Biochemist: The target is the head-to-tail stopper from Brevibacillus: MPLVPMNNKITVYPALLDDEGNPKTDEWDRPVYGGPFSLRCRIQEKTKLVRAQTNQGGVHGVTSQEVVSSAQVLCDRLAPIGDQDRIEFTDELGRVHQYSPLAIEIKRNIGGKPILTEVAL

Our starting nanobody, numbered sequentially along its chain, is: QWQLVESGGGLVQAGGSLRLSCTASGFTVSDVIMGWYRQTAGNEREWVAFILVDGYELYADSVKGRFTISRDNAKNTVYLQMNSLKPEDTAVYYCAALVYENNKLRYYWGQGTPVTVSS

Co-folded model of the target and the binder:
Amino acid sequence: MPLVPMNNKITVYPALLDDEGNPKTDEWDRPVYGGPFSLRCRIQEKTKLVRAQTNQGGVHGVTSQEVVSSAQVLCDRLAPIGDQDRIEFTDELGRVHQYSPLAIEIKRNIGGKPILTEVAL
Amino acid sequence: QWQLVESGGGLVQAGGSLRLSCTASGFTVSDVIMGWYRQTAGNEREWVAFILVDGYELYADSVKGRFTISRDNAKNTVYLQMNSLKPEDTAVYYCAALVYENNKLRYYWGQGTPVTVSS
């Protein structure tokens, strides 16, 4: 049983990553995505601040920042979404919204089993 | 060290069936998300199906009702049963393991098994 009603559907374009975990790019330096797939989910359209990690150049490596999230996606279980993916949602008016995940959190039960994947958009 | 080996591809008439196998070594198939993709020349890989860690199955719309993903944990093998095959199912089929590493979802691929569906 899902923890929340899963009345929405997103399309995920998975980022293809190189050996270092960076998105692979084509000859025009554009990210390469694998074929898309759809997931059932619940979308909570709510503005909030979230902590997101950034990979910035220079000598200090990865840092984290507070950024504004406009929506949260809840998928049952451990869903196949990575933080470099592109996510599309078509609303009830037929408008397509495109997002890059800001953060992904896996919720687990007492036994450590994944039960929900939360994606801040 | 990690290896995925697909088998079971071949030539089949439209309307026929094939079962693809993907045997893993170096990891346990039930610990990760497993899936099938397919690719035709000059095109990106197209998603076909996933089986999630808890056994939940997902299918592309183009294959729902015709293809079934499954796994046999004792054999460390994932299958794709393909029924009612059509010429447009012709492709090289790739097994994939999807592994989370620090919120990045990394794909590990097999070498592919070709499937040709003749009209």

Structural biologist: All the structures and outcomes here are computed predictions, untested by experiment.

Biochemist: The binder's L58, in CDR2, grazes target S38 and L39. What does L58F do?

Structural biologist: It ranks lower than the start. The ring rests against target L39, but closer contact brings no benefit, for no evident reason.

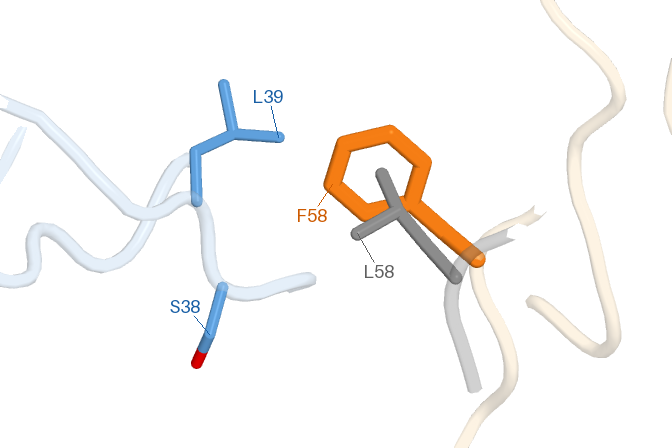
L58F beside target S38 and L39, with the old side chain gray, the new one orange and target residues blue. Each close-up shows one of several predicted models, with close polar atoms joined by dashes; the text follows the consensus of the predictions, so the two can differ.

Biochemist: What about L52E with L98F? L52 lies against target R77 and P80, while L98, in CDR3, brushes P80.

Structural biologist: That mutant comes out far behind, with no reliable binding pose. Burying a charge beside proline may be costly, though either replacement could be responsible.

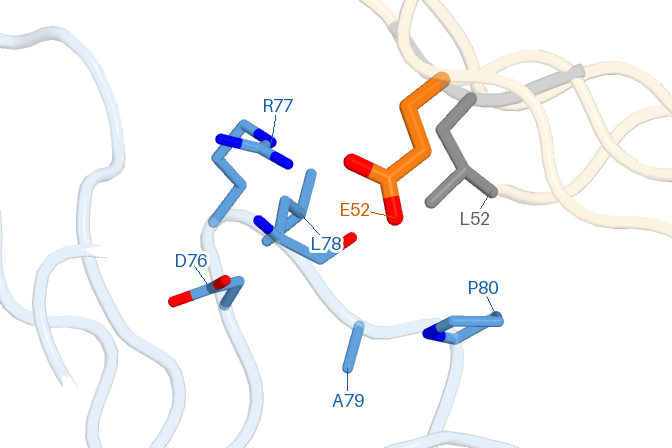
L52E with target residues D76 through P80.

Biochemist: F50, in CDR2, sits against target F37 and P80. How does F50H fare?

Structural biologist: The modelled interface deteriorates sharply. Histidine reaches the same partners, but is probably too polar for this greasy patch.

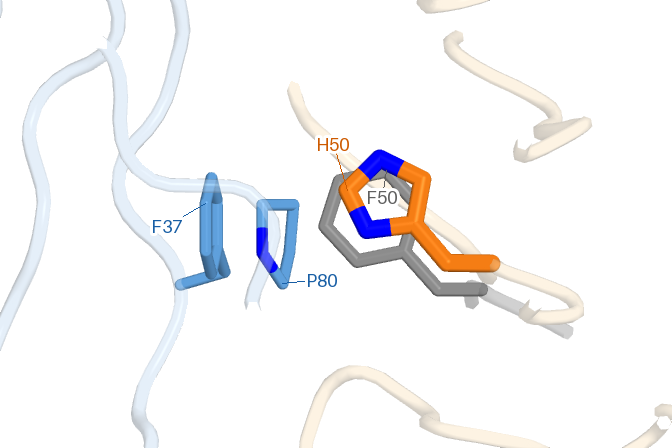
F50H with target F37 and P80.

Biochemist: And L105E, in CDR3, where leucine meets target P80 and I81?

Structural biologist: It ranks far lower. The nanobody docks differently, with glutamate just skimming target M1. The original nonpolar site probably accommodates a charge poorly.

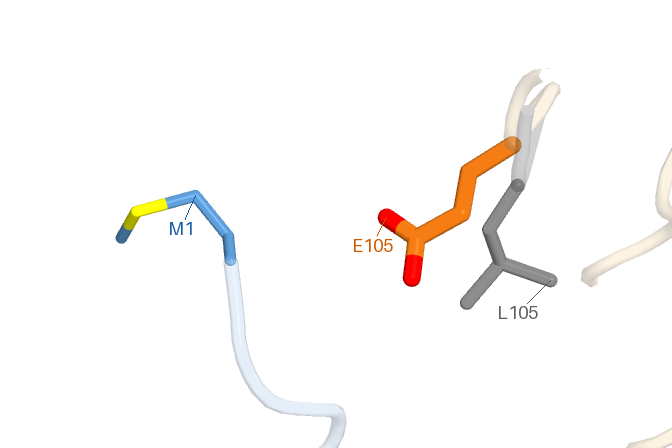
L105E near target M1, with the old binder overlaid on the new pose.

Biochemist: Suppose L58F is paired with R106H. That CDR3 arginine touches target D19 and hydrogen-bonds to the D18 backbone.

Structural biologist: The pair is predicted to impair binding. F58 again meets target L39, while H106 only brushes target L17, D18 and G21. The lost hydrogen bond may matter, but L58F is already unfavorable alone.

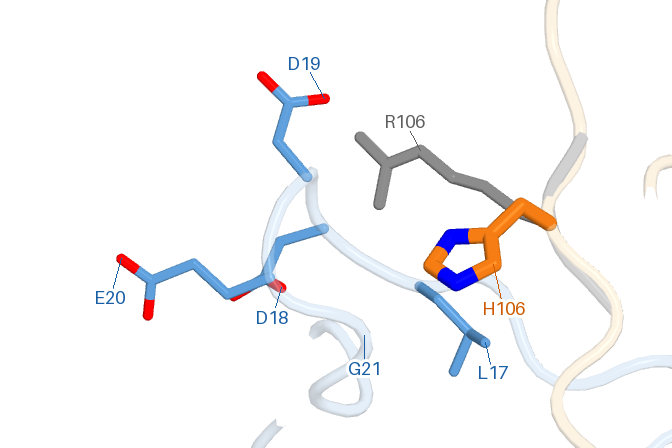
R106H with target residues L17 through G21.

Biochemist: How about Y100M and K104Y, both in CDR3? Y100 contacts target L78 and hydrogen-bonds to the backbone of A79 and I81; K104 forms a salt bridge with target D83.

Structural biologist: They come out behind in the prediction. The pose shifts, putting M100 on target P80 and Y104 against target A15, L16, L17, P23 and Q84. Framework contacts form, but apparently cannot repay the lost polar bonds and loosened CDR2 packing.

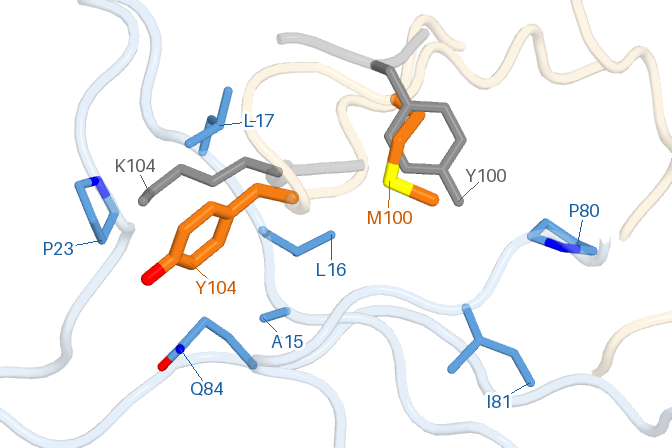
Y100M and K104Y near target A15 to L17, P23, P80, I81 and Q84, with the old binder overlaid on the new pose.

Biochemist: Back to the leucine on target R77 and P80: what does L52Q do alone?

Structural biologist: It ranks lower. Glutamine makes only glancing contact with target R77 through P80, suggesting that this position needs nonpolar packing.

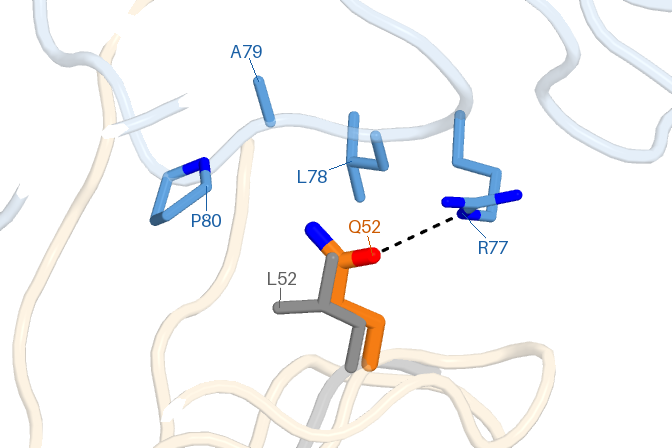
L52Q with target residues R77 through P80.

Biochemist: And D54E with L105H? D54, in CDR2, salt-bridges to target R77, and L105 rests on target P80 and I81.

Structural biologist: The modelled interface deteriorates. H105 contacts target P14 and P80, hydrogen-bonding to D85 and the P80 backbone. However, the salt bridge disappears, and binder F50 and L52 come away from target P80 and R77, respectively. Those losses may outweigh the gains.

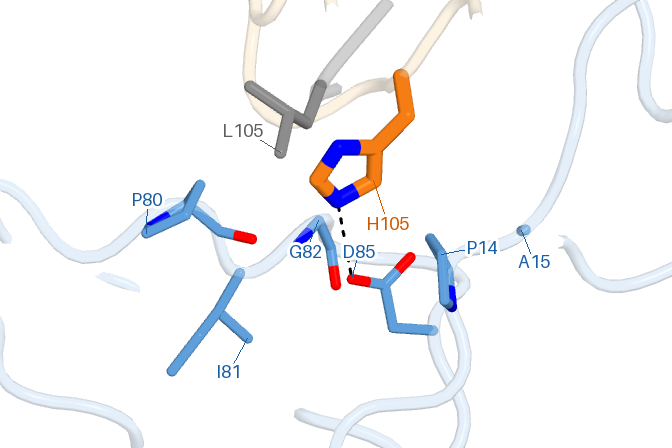
L105H with target P14, A15, P80 to G82 and D85.

Biochemist: Y107, in CDR3, leans on target P14. What happens with Y107R?

Structural biologist: It comes out far ahead in the prediction and becomes the current lead. The pose shifts, and arginine lies against target L17. Binder I33 gains target A79, while framework Y37 meets target L17 and framework Q39 hydrogen-bonds to target D19. The benefit probably comes from this broader fit, since the arginine forms no salt bridge.

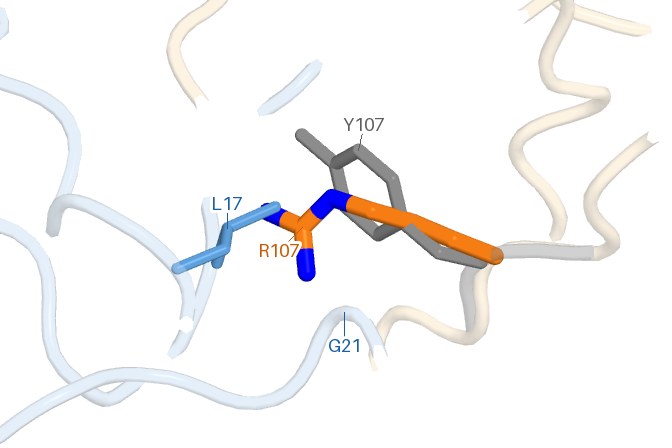
Y107R near target L17 and G21, with the old binder overlaid on the new pose.

Biochemist: On that background, what about I33W with V53E? I33, in CDR1, covers target L78, A79 and P80; V53, in CDR2, grazes target R77 and L78.

Structural biologist: The mutant ranks far lower and finds no convincing pose. Tryptophan may crowd the target loop, but I cannot separate that from the added charge.

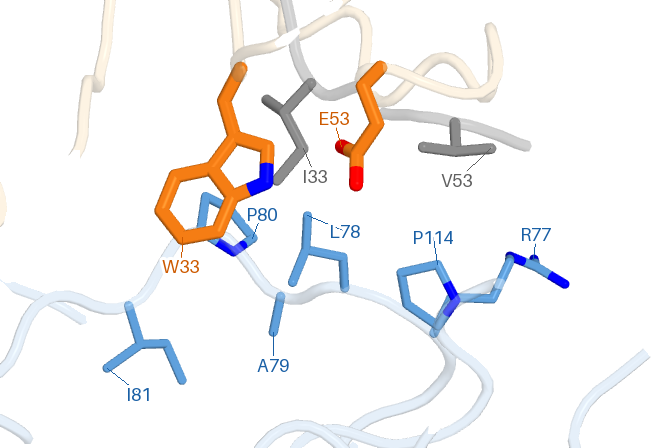
I33W and V53E with target R77 through I81 and P114.

Biochemist: And I33Y with N103E? In the current lead, CDR3's N103 touches target I104 and E105 and hydrogen-bonds to the I106 backbone.

Structural biologist: These are predicted to impair binding severely, leaving the pose uncertain. Bulk at position 33 could again be responsible, as could repulsion between the new glutamate and target E105.

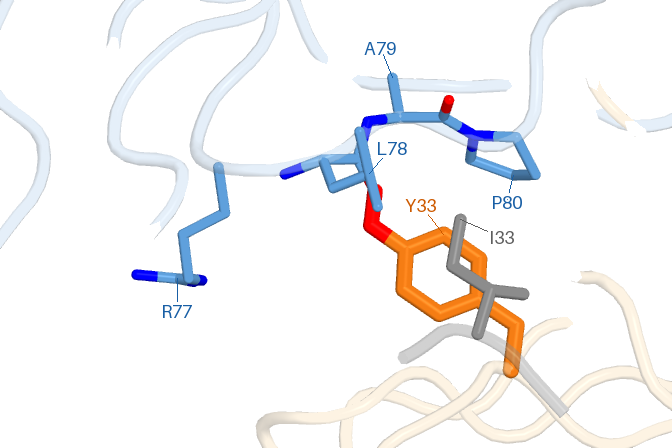
I33Y with target residues R77 through P80.

Biochemist: Binder L105 now sits on target P80 and G82. How does L105N compare?

Structural biologist: It falls far behind the current lead, without a dependable pose. Asparagine is close to leucine in size, so polarity is the likely problem.

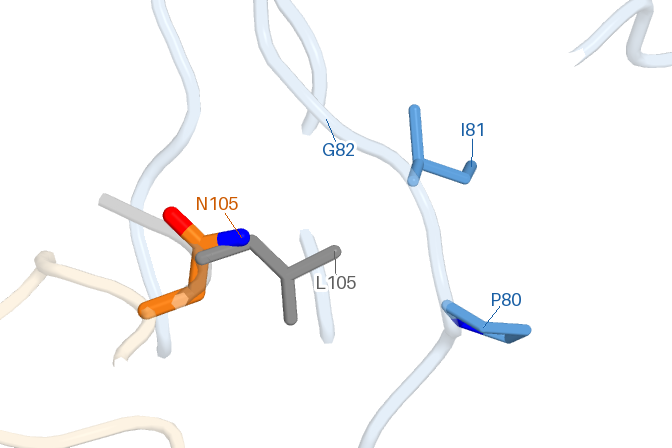
L105N near target P80, I81 and G82, with the mutant overlaid on the earlier pose.

Biochemist: What if L105Y puts a ring on that same patch?

Structural biologist: That also ranks far lower, and no pose is trustworthy. Together, the replacements here suggest a preference for a compact aliphatic side chain.

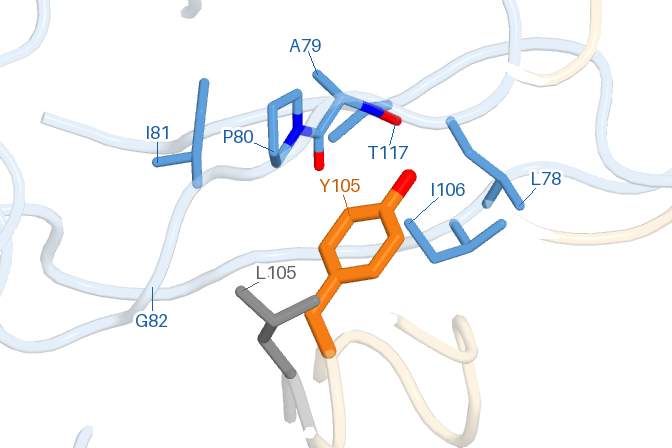
L105Y near target L78 through G82, I106 and T117, with the mutant overlaid on the earlier pose.

Biochemist: What about V53T with V99T? V53 skims target R77 and L78, and V99, in CDR3, has no consistent target partner.

Structural biologist: The modelled interface improves, so both join Y107R in the current lead. T53 still skims the same residues and T99 gains no partner, so the contacts explain neither the gain nor which replacement supplies it.

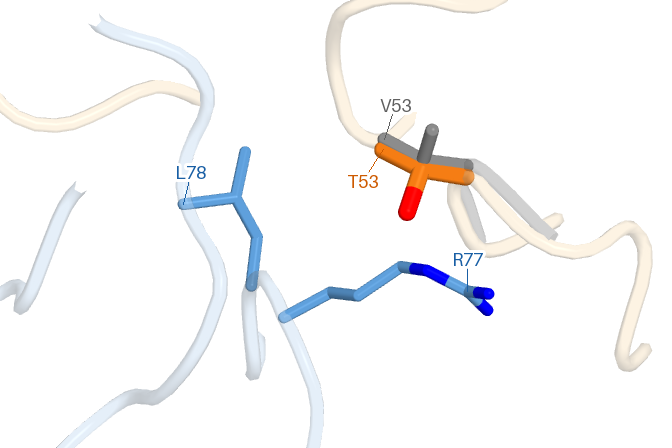
V53T with target R77 and L78.

Biochemist: G55, in CDR2, makes no lasting target contact. What does G55D do?

Structural biologist: It ranks about level, and the current lead keeps glycine. Aspartate finds no steady partner either, which probably explains the indifference.

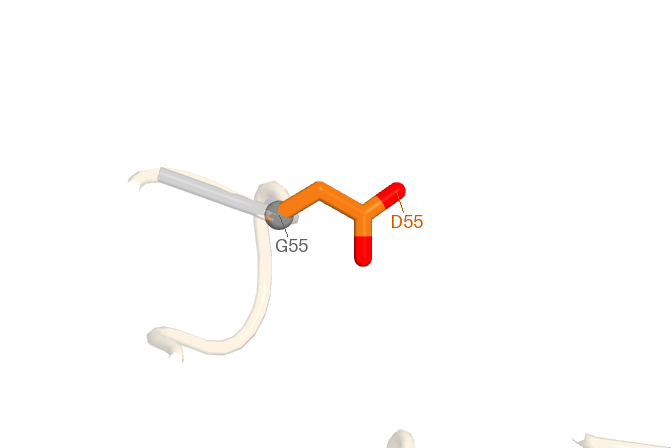
G55D, with no target residue close enough to draw.

Biochemist: And F50L with D54S? F50 contacts target F37 and P80; D54 pairs with target R77 but sits near the like-charged target D76.

Structural biologist: The prediction is essentially unchanged, and neither is kept. Leucine retains target P80 but loses F37, while serine just brushes target D76 and R77. Staying nonpolar may suffice at position 50, and serine may shed a repulsion along with the salt bridge.

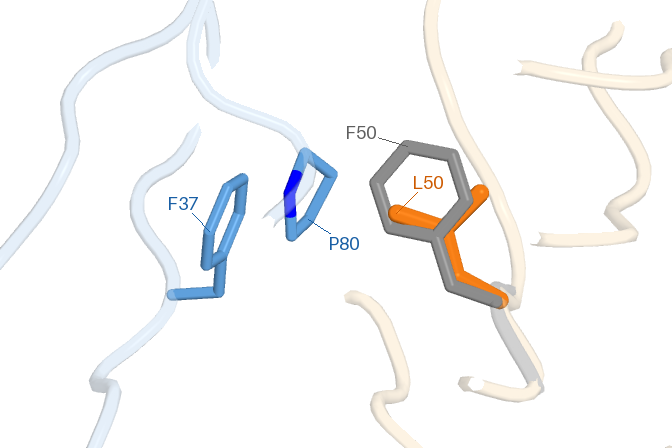
F50L with target F37 and P80.

Biochemist: Which design ranks highest overall?

Structural biologist: The one carrying V53T, V99T and Y107R, far ahead of the start and with a confidently predicted interface: QWQLVESGGGLVQAGGSLRLSCTASGFTVSDVIMGWYRQTAGNEREWVAFILTDGYELYADSVKGRFTISRDNAKNTVYLQMNSLKPEDTAVYYCAALTYENNKLRRYWGQGTPVTVSS

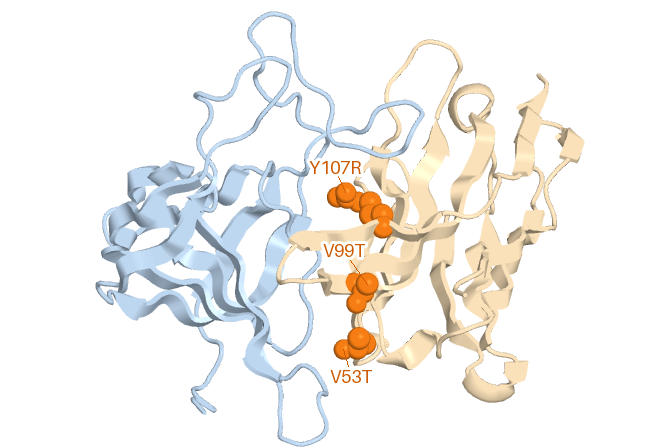
The final complex, with the target pale blue, the binder pale orange and side chains differing from the start as orange spheres.

Biochemist: So what does this target want from a binder?

Structural biologist: The predictions favor nonpolar packing around the target's L78 to G82 loop and F37, supplied by binder I33, W47, F50, L52, L58, L98 and L105. Around that patch, binder Y100 and N103 hydrogen-bond to the target backbone, and K104 pairs with target D83. They also favor arginine at binder position 107, with a pose that brings framework Y37, Q39 and R45 onto the target's L17 to D19 stretch, and threonines together at 53 and 99.

They argue against polar side chains at binder positions 50, 52 and 105, and against rings at 58 and 105. Large aromatics at 33 also look risky, although that evidence comes only from paired replacements.